# Substitutions in an antibody Fv designed against ferredoxin

The target was ferredoxin, a small iron-sulfur protein that carries electrons.

Target sequence: MGDRWHVEVDRSVCIGSAQCVHHAPDGFRLDTGRQSHPADPETDANESILAAAESCPVEAIVITLLGSGEPVFPPEE

Starting Fv, heavy chain (HC) and light chain (LC): VH: DVQLQESGPSLVKPSQTLSLTCSVTGDSITRLGWSWIRKFPGNRLEYMGYVRRFGGNTYNPSLKSRISITRDTSKNQYYLDLNSVTTEDTATYYCANTHFGYWGQGTLVTVSA VL: DIVLTQSPATLSVTPGNSVSLSCRASQSIYESVHWYQQKSHESPRLLIKAASLLESGIPSRFSGSGSGTDFTLSINSVETEDFGMYFCQQFYKHQETFGGGTKLEIK

Predicted structure:
């Protein structure tokens, strides 16, 4: 499977809960203000990163397919 | 400067549907998720459910068969419908975002014959 | 279902003394707890986010600690305006629940 993802965190809504690093410790890091950042914003498709996006209490994480820009999370519909 | 205001009836008869509106000002309702929470006599708080930022809902399992939470982005409002109410649904109802500490003033709804 | 158990149910304190309020979760929720204060006839007021982050505008005499299943709200040198109800609220994996509350009252 060759899918490549773009991972973005909307820091305007991130509340510093750290749930992303608990769910996907290799996919996210927290800065000194406890705001989440992707560890690598362009990455291979990864179930732990998708799970982190799905479980974020404020849904701050957006994932798209790298070439096409089609949504991975949130899904269309 | 985000403000939430509940509106709707203060008295509802048993077996009817309780319908409330939350009007949100100071932000777009699509930027965050939004909850309904109620406080019973005796100071017990109950989370009822919310509409998620990206759409979809999460409901308290004890209410799942009779609750609906929806939103209208053109009016910047979201709604609670609670079907088949009984006197045990008498409570103060709040609209809220619990992560940012945004709460309406609360509205007392009494369910009585 | 995640259950939050708060203790004690009622805590009587003389102003000037310090107190700690307990919130225990039925399973690990990491840092997924907020602390709220609610006074009579008012909406809840957010005090502490994500176990330990003091909300802007909240006096520094309030603090939160804990992770996993055991969480504590501490109030250094209780003031008369601090009397009221205190609730913990969890938000792990999109499920939100509240604890039963602790009433802080004047001794």
């Amino acid at each position: 499977m060759g899918d490549r993802w773009h991972v973005e965190v909307d820091r305007s809504v991130c509340i510093g809960s750290a749930q992303c690093v608990h769910h996907a410790p290799d996919g996210f890091r927290l800065d000194t203000g406890r705001q989440s950042h992707p560890a690598d914003p362009e990455t291979d498709a990864n179930e732990s990163i998708l799970a982190a996006a799905e479980s974020c209490p404020v849904e701050a994480i957006v994932i798209t397919l790298l070439g096409s820009g089609e949504p991975v999370f949130p899904p269309e519909e | 400067d985000v403000q939430l205001q509940e509106s709707g009836p203060s008295l509802v008869k048993p077996s009817q549907t309780l319908s409330l509106t939350c009007s949100v000002t100071g932000d777009s309702i699509t930027r965050l998720g939004w909850s309904w929470i109620r406080k019973f006599p005796g100071n017990r708080l109950e989370y009822m459910g919310y509409v998620r930022r990206f759409g979809g809902n999460t409901y308290n399992p004890s209410l799942k068969s009779r609750i609906s939470i929806t939103r209208d982005t053109s009016k910047n409002q979201y709604y609670l419908d609670l079907n088949s109410v009984t006197t045990e649904d008498t409570a103060t109802y709040y609209c809220a975002n619990t992560h940012f500490g945004y709460w309406g003033q609360g509205t007392l709804v009494t369910v009585s014959a | 279902d995640i259950v939050l158990t708060q203790s004690p149910a009622t805590l009587s304190v003389t102003p000037g003394n310090s107190v700690s309020l307990s919130c225990r979760a039925s399973q690990s929720i990491y840092e997924s707890v907020h602390w709220y204060q609610q006074k009579s006839h008012e909406s809840p007021r957010l005090l502490i986010k994500a176990a330990s982050l003091l909300e802007s505008g909240i006096p520094s005499r309030f603090s939160g600690s804990g992770s996993g299943t055991d969480f504590t709200l501490s109030i250094n040198s209780v003031e008369t305006e601090d009397f009221g109800m205190y609730f913990c609220q969890q938000f792990y994996k999109h499920q939100e629940t509240f604890g039963g509350g602790t009433k802080l009252e004047i001794k």

The site consisted mainly of the target loops around Val13 and Ile15 and from Cys56 to Ala60, together with Asp10, Gln19, His22, Arg34, Phe73 and Pro74. Binder residues carry the prefix HC or LC, and unprefixed residues belong to the target. Numbering runs sequentially along each chain. All structures and binding effects were computed and do not represent experimental measurements. Each round was compared with the reference, the best design up to that point.

Round 1. Predicted binding worsened with HC Arg53Lys + LC Tyr30Val + LC Tyr92Ser, and the starting design remained the reference. In CDR-H2, lysine kept the salt bridge to Asp10 but lost the arginine's contact with Val13. LC Val30 still met His22, whereas LC Ser92 gave up a marginal contact with Gln19. Hydrogen bonds from LC Glu31 to His22 and LC His94 to Cys56 also disappeared, leaving several possible causes.

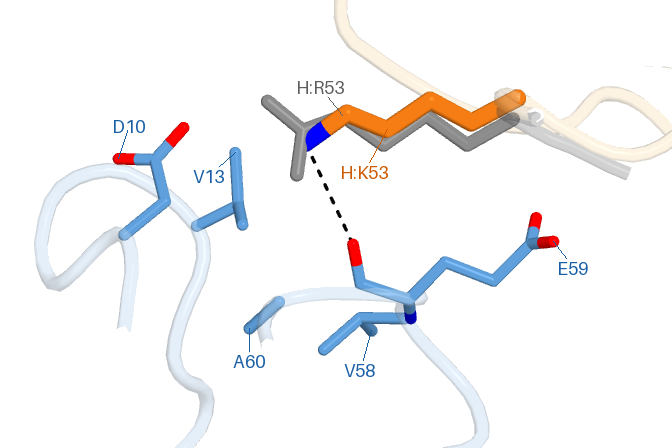
HC Arg53Lys near target Asp10, Val13 and Glu59, with the old side chain gray, the new one orange and target residues blue. Here and below, any dashes link polar atoms that lie close in one sampled model; only those that persist from model to model count as bonds in the text.

Round 2. When introduced into this binder, HC Phe54Glu + LC Glu31Asp + LC Ala50Gly greatly impaired predicted binding and was discarded. The complex could not be modelled reliably, so its contacts were unknown. HC Phe54 in CDR-H2 had rested against Glu59, Phe73 and Pro74, where a carboxylate might sacrifice nonpolar contact and repel Glu59. LC Glu31 had hydrogen-bonded to His22, and LC Ala50 had been peripheral.

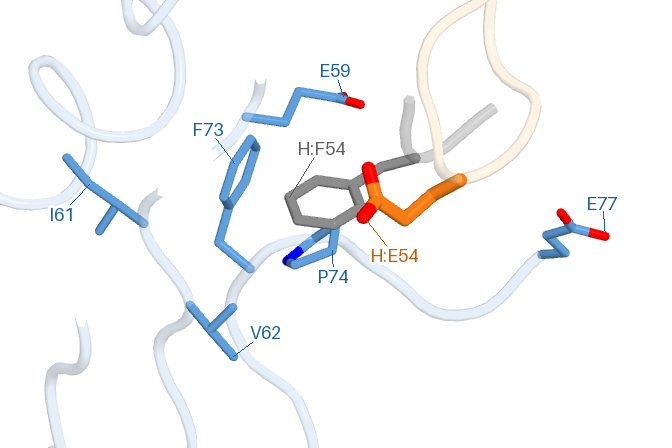
HC Phe54Glu with target Glu59, Phe73 and Pro74.

Round 3. LC Ser52Asp + LC Phe91Tyr was computed to be unfavorable and was not retained. The aspartate in CDR-L2 turned a glancing contact with Arg34 into a salt bridge. In CDR-L3, tyrosine stayed against Ser17 and Pro57 but left Ile15, a hydrophobic loss that may have contributed.

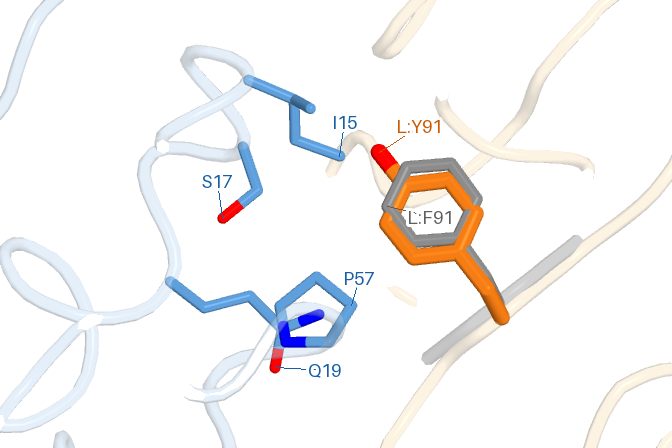
LC Phe91Tyr with target Ile15, Ser17 and Pro57.

Round 4. Placed in the reference, LC Leu53Gln + LC His94Val appeared highly unfavorable to modelled binding and was dropped. The glutamine maintained contact with Arg34 and added a hydrogen bond to the Gly16 backbone. LC His94 in CDR-L3 had bonded to the Glu54 and Cys56 backbones and touched Ser55, Pro57 and Glu59. Valine, short and nonpolar, made no lasting contact, and HC Phe54 also lost Phe73 and its bond to Glu59. These losses probably outweighed new hydrogen bonds elsewhere.

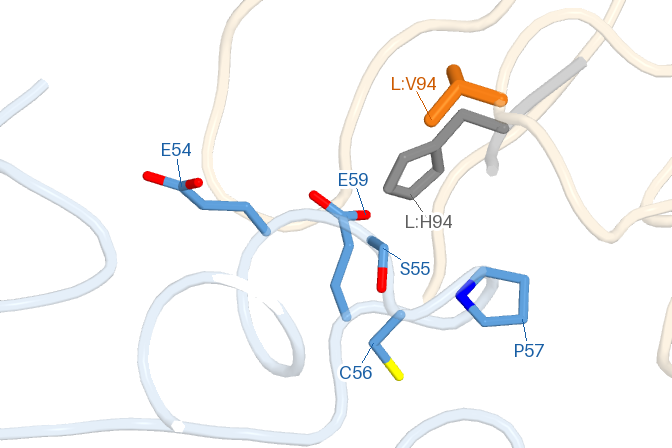
LC His94Val with target Glu54, Cys56 and Pro57.

Round 5. Predicted binding worsened with HC Ile29Val + LC Phe91Tyr, leaving the reference unchanged. Neither side chain at HC position 29, in CDR-H1, engaged the target. LC Tyr91 retained Pro57 but lost Ile15 and Ser17. This reduced packing was a plausible cause, although an indirect effect of the valine could not be excluded.

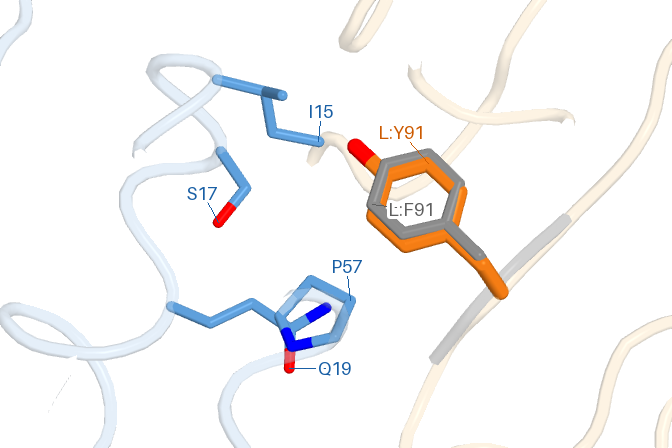
LC Phe91Tyr beside target Ile15, Ser17, Gln19 and Pro57.

Round 6. When introduced, LC Tyr30Leu + LC Glu31Leu + LC Lys93Asn improved predicted binding and gave the new reference. In CDR-L1, LC Leu30 preserved packing with His22, while LC Leu31 exchanged the hydrogen bond to His22 for faint contact with Ser17, Ala18 and Arg34. LC Asn93 lost the lysine's marginal contacts, and LC His94 left Ser55. The contacts did not explain the gain, though removing a carboxylate near an acidic target may have helped.

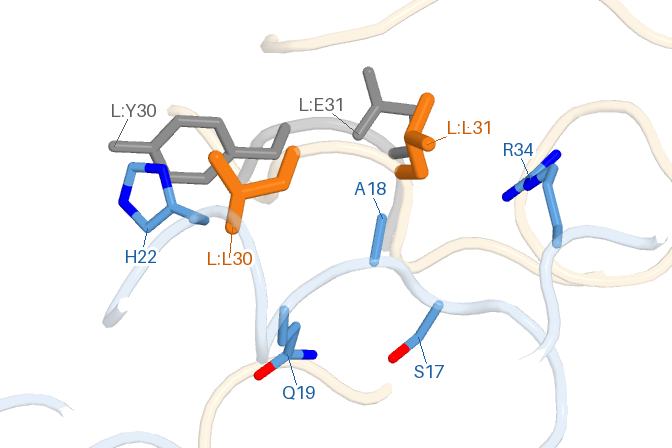
LC Glu31Leu and LC Tyr30Leu with target Ser17, Ala18, His22 and Arg34.

Round 7. HC Phe100His + LC Ile29Val was predicted to be favorable and was carried forward. In CDR-H3, histidine kept the ring contacts with Val13 and Ile15 and added a hydrogen bond to the Val13 backbone, which a phenyl ring cannot form. LC position 29 remained outside the interface, and LC His94 lost its bond to Cys56. The new hydrogen bond offered a likely explanation, but neither substitution was tested alone.

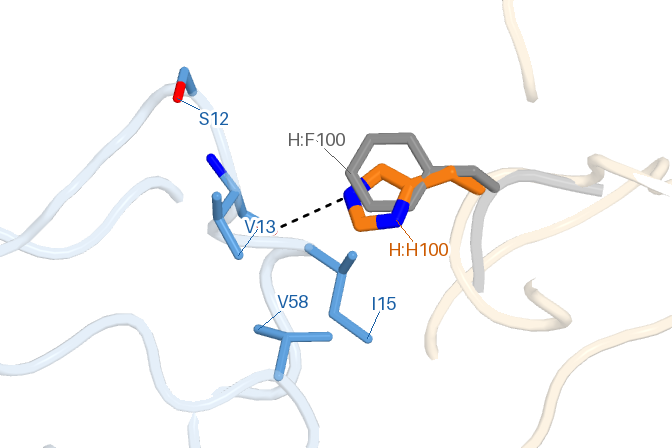
HC Phe100His with target Val13 and Ile15.

Round 8. In the reference, HC Phe54Gln + LC Ser52Val appeared highly unfavorable to computed binding and was rejected. HC Phe54 had contacted Glu59, Val62, Phe73 and Pro74, whereas glutamine reached only Pro74. Valine could not reproduce the hydrogen bond that LC Ser52 by now made to Arg34. The HC Arg52 salt bridge to Glu59 and the HC Arg31 bond to Ser12 also vanished, suggesting a wider loosening.

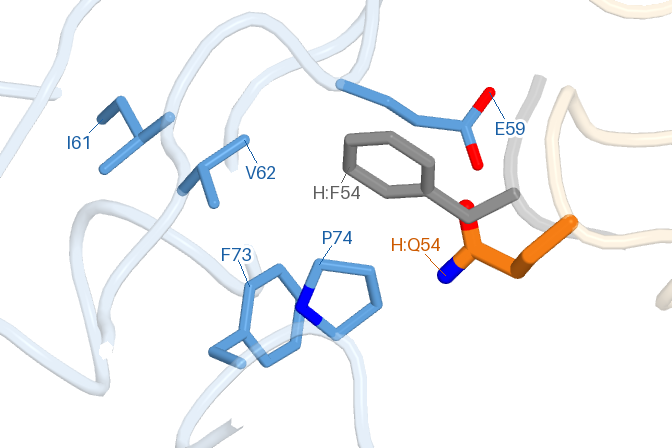
HC Phe54Gln with target Glu59, Val62, Phe73 and Pro74.

Round 9. Predicted binding worsened sharply with HC Phe54Trp + HC His100Tyr, and neither was kept. Tryptophan retained only Pro74, perhaps because its larger ring fitted poorly beside Glu59. HC Tyr100 still bonded to the Val13 backbone and touched Ile15, but traded packing with Val13 for Val58. HC Arg31 lost Ser12, and added backbone bonds along Glu54 to Cys56 evidently did not compensate.

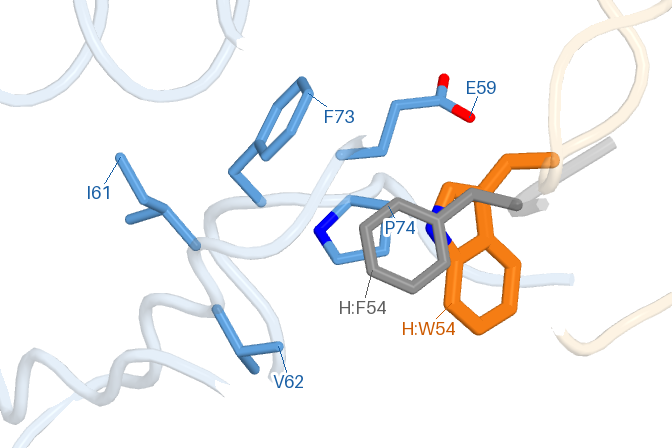
HC Phe54Trp with target Glu59, Val62, Phe73 and Pro74.

Round 10. When introduced, HC Gly56Lys + LC Phe91Tyr improved modelled binding, and both entered the reference. Like the glycine, the CDR-H2 lysine made no persistent contact, though its charge may have complemented the acidic target at a distance. LC Tyr91 lost Ser17 but held Pro57 and, unlike in rounds 3 and 5, Ile15. The HC Arg53 backbone lost its bond to Glu59, so direct contacts did not account for the improvement.

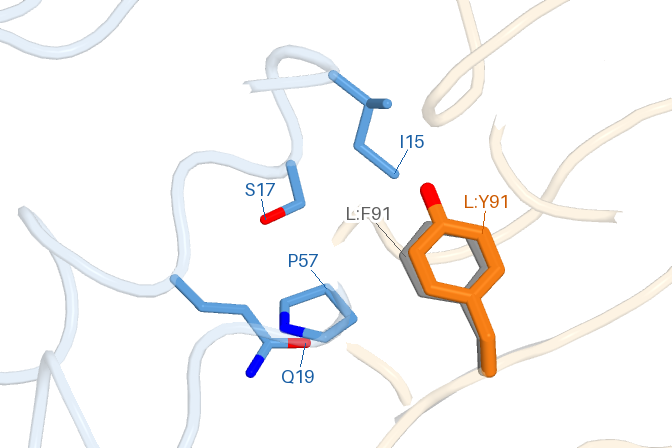
LC Phe91Tyr near target Ile15, Ser17 and Pro57.

Round 11. HC Arg52His + LC His34Tyr was computed to be strongly unfavorable and was set aside. In CDR-H2, the shorter, largely neutral histidine reduced the salt bridge with Glu59 to a hydrogen bond. LC Tyr34 settled against Ile15 while HC His100 lost that contact, and HC Phe54 lost Phe73 and its bond to Glu59. Weaker charge pairing and competition for Ile15 could both have mattered.

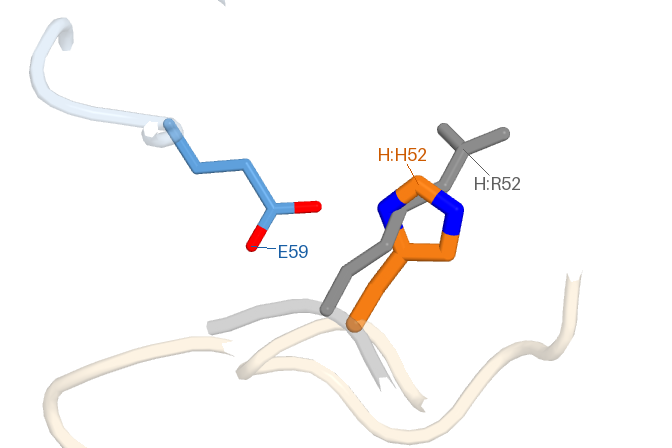
HC Arg52His with target Glu59.

Round 12. Placed in the reference, HC Tyr50His + HC Phe54Tyr seemed inconsequential for predicted binding and was not adopted. HC Tyr50 had only grazed Pro57 and Val58, and histidine made no stable contact. HC Tyr54 lay against Glu59 and Pro74 but lost Phe73. The bond from its backbone to Glu59 was replaced by one from HC Arg53, which shed some packing. An aromatic ring that stayed against Glu59 thus appeared tolerable here.

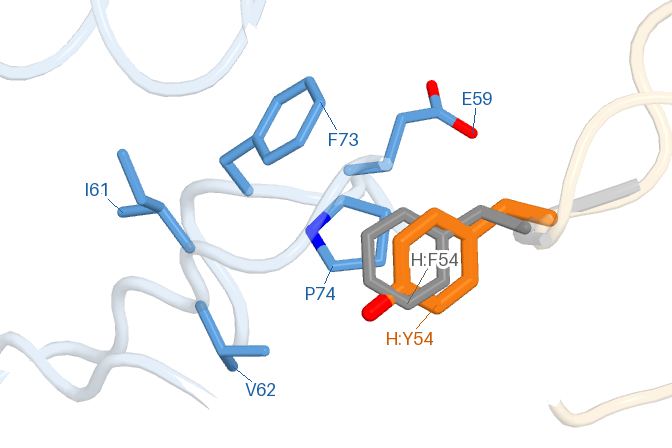
HC Phe54Tyr with target Glu59, Phe73 and Pro74.

Round 13. Predicted binding worsened with HC Phe54His + LC Tyr92Lys, and the reference stood. Histidine made much the same contacts as tyrosine had in round 12, though with a smaller, more polar ring. In addition, LC Lys92 abandoned the packing with Gln19 and HC Arg31 lost Ser12. Any of these differences might have explained the poorer result.

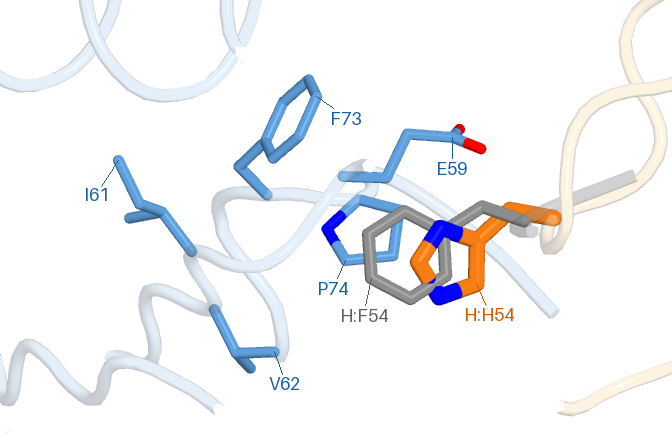
HC Phe54His with target Glu59, Phe73 and Pro74.

Round 14. When introduced, HC Arg31Gly + LC Leu31Met + LC Leu53Glu impaired computed binding and was discarded. Arg34 gained packing from the methionine and a salt bridge from the glutamate. Glycine in CDR-H1, however, removed the hydrogen bond to Ser12, and HC Arg53 lost packing with Asp10. As in round 3, a new salt bridge to Arg34 came with a more negative binder, possibly a liability against this target.

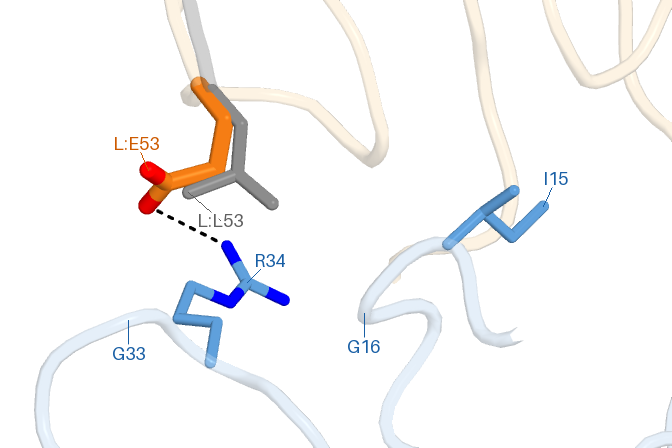
LC Leu53Glu with target Gly16, Gly33 and Arg34.

Round 15. LC Leu31Ala + LC Ala50Thr + LC Tyr91Trp was predicted to be strongly unfavorable and was dropped. Threonine in CDR-L2 added a hydrogen bond to Arg34, and tryptophan reached Ser17 as well as Ile15 and Pro57. Only the faint contacts of LC Leu31 and the packing of HC Arg53 with Asp10 were lost, which did not explain so large a decline.

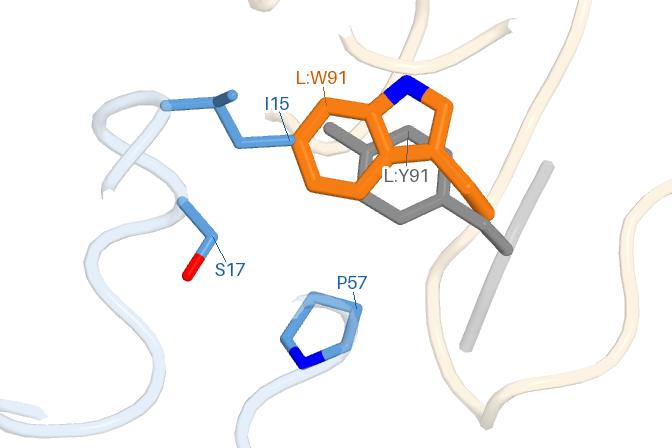
LC Tyr91Trp with target Ile15, Ser17 and Pro57.

Round 16. In the reference, HC Arg53Tyr + LC Tyr91Trp appeared highly unfavorable to modelled binding and was rejected. HC Tyr53 touched Pro74 and bonded to Glu59 through its own backbone, but forfeited the Asp10 salt bridge and Val13 contact. Tryptophan again added Ser17, while LC Tyr92 lost Gln19, LC His94 lost Pro57 and HC Arg31 lost Ser12. Both the missing charge and the added bulk in CDR-L3 were plausible causes.

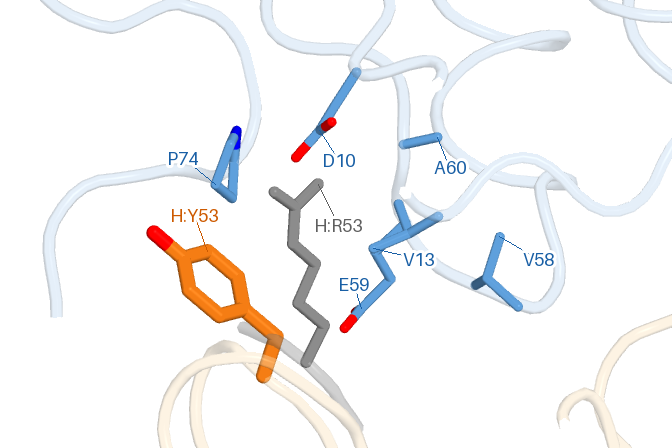
HC Arg53Tyr with target Asp10, Val13, Glu59 and Pro74.

Round 17. Predicted binding worsened greatly with HC Phe54Tyr + LC Leu30Tyr + LC Leu31Glu, and the reference was retained. HC Tyr54 again lost Phe73. The LC substitutions restored the starting residues, with tyrosine against His22 and glutamate hydrogen-bonded to it. Taken with rounds 6 and 12, this suggested that the CDR-L1 leucine pair was preferable, although the accompanying substitutions differed.

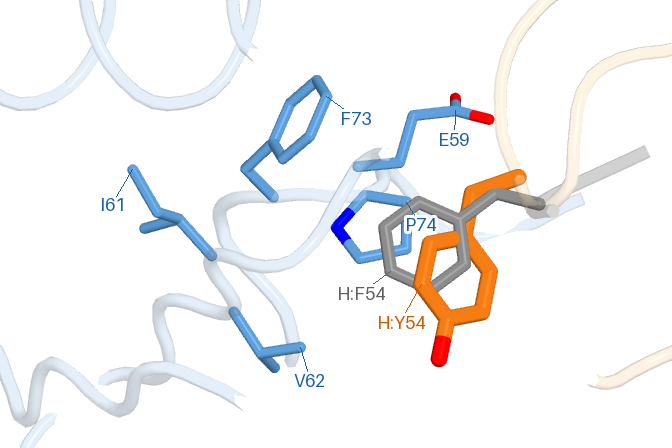
HC Phe54Tyr beside target Glu59, Val62, Phe73 and Pro74.

Round 18. When introduced, HC Tyr50Met + LC Ser52Ala had essentially no effect on predicted binding and was not adopted. Methionine lost the slight contacts with Pro57 and Val58, and alanine lacked the hydroxyl that had bonded to Arg34. These interactions were perhaps dispensable, or offset by the restored bond from the HC Arg53 backbone to Glu59.

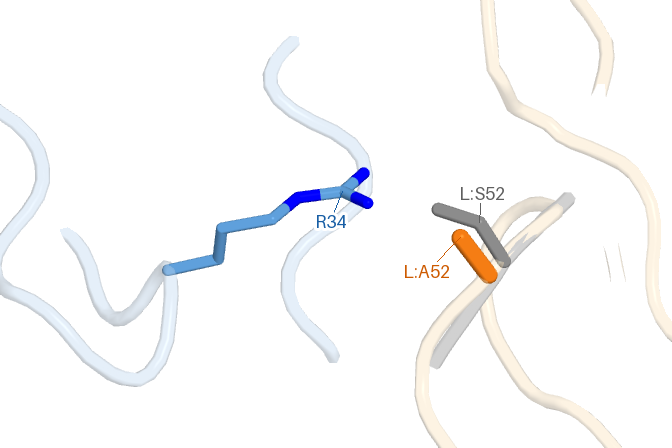
LC Ser52Ala with target Arg34.

The best design overall came from round 10 and was predicted to bind far better than the start, with a confidently modelled interface. It carried HC Gly56Lys + HC Phe100His + LC Ile29Val + LC Tyr30Leu + LC Glu31Leu + LC Phe91Tyr + LC Lys93Asn.

Final sequence: VH: DVQLQESGPSLVKPSQTLSLTCSVTGDSITRLGWSWIRKFPGNRLEYMGYVRRFGKNTYNPSLKSRISITRDTSKNQYYLDLNSVTTEDTATYYCANTHHGYWGQGTLVTVSA VL: DIVLTQSPATLSVTPGNSVSLSCRASQSVLLSVHWYQQKSHESPRLLIKAASLLESGIPSRFSGSGSGTDFTLSINSVETEDFGMYFCQQYYNHQETFGGGTKLEIK

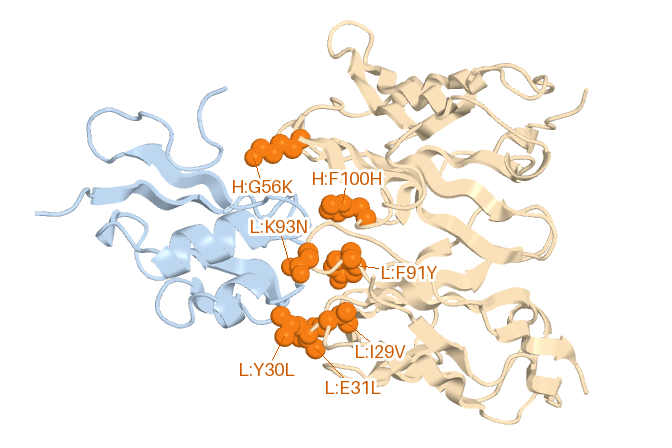
The final complex, with the target pale blue, the binder pale orange and side chains that differ from the start as orange spheres.

Because substitutions were always combined, preferences at single positions remained inferences. The predictions favored arginine at HC positions 52 and 53, paired with Glu59 and Asp10, and phenylalanine at HC position 54 against Glu59, Phe73 and Pro74, with tyrosine tolerated in one setting. The hydrophobic patch of Val13, Ile15, Pro57 and Val58 suited HC Leu32 and moderately sized rings at HC His99, HC His100 and LC Tyr91, the tyrosine only where it kept Ile15. Also favored were hydrogen bonds to the target backbone from HC His100 and LC His94, HC Arg31 beside Ser12, and leucines at LC positions 30 and 31. The predictions argued against glutamate, glutamine, histidine or tryptophan at HC position 54, tryptophan at LC position 91, valine at LC position 94, and acidic residues added opposite Arg34.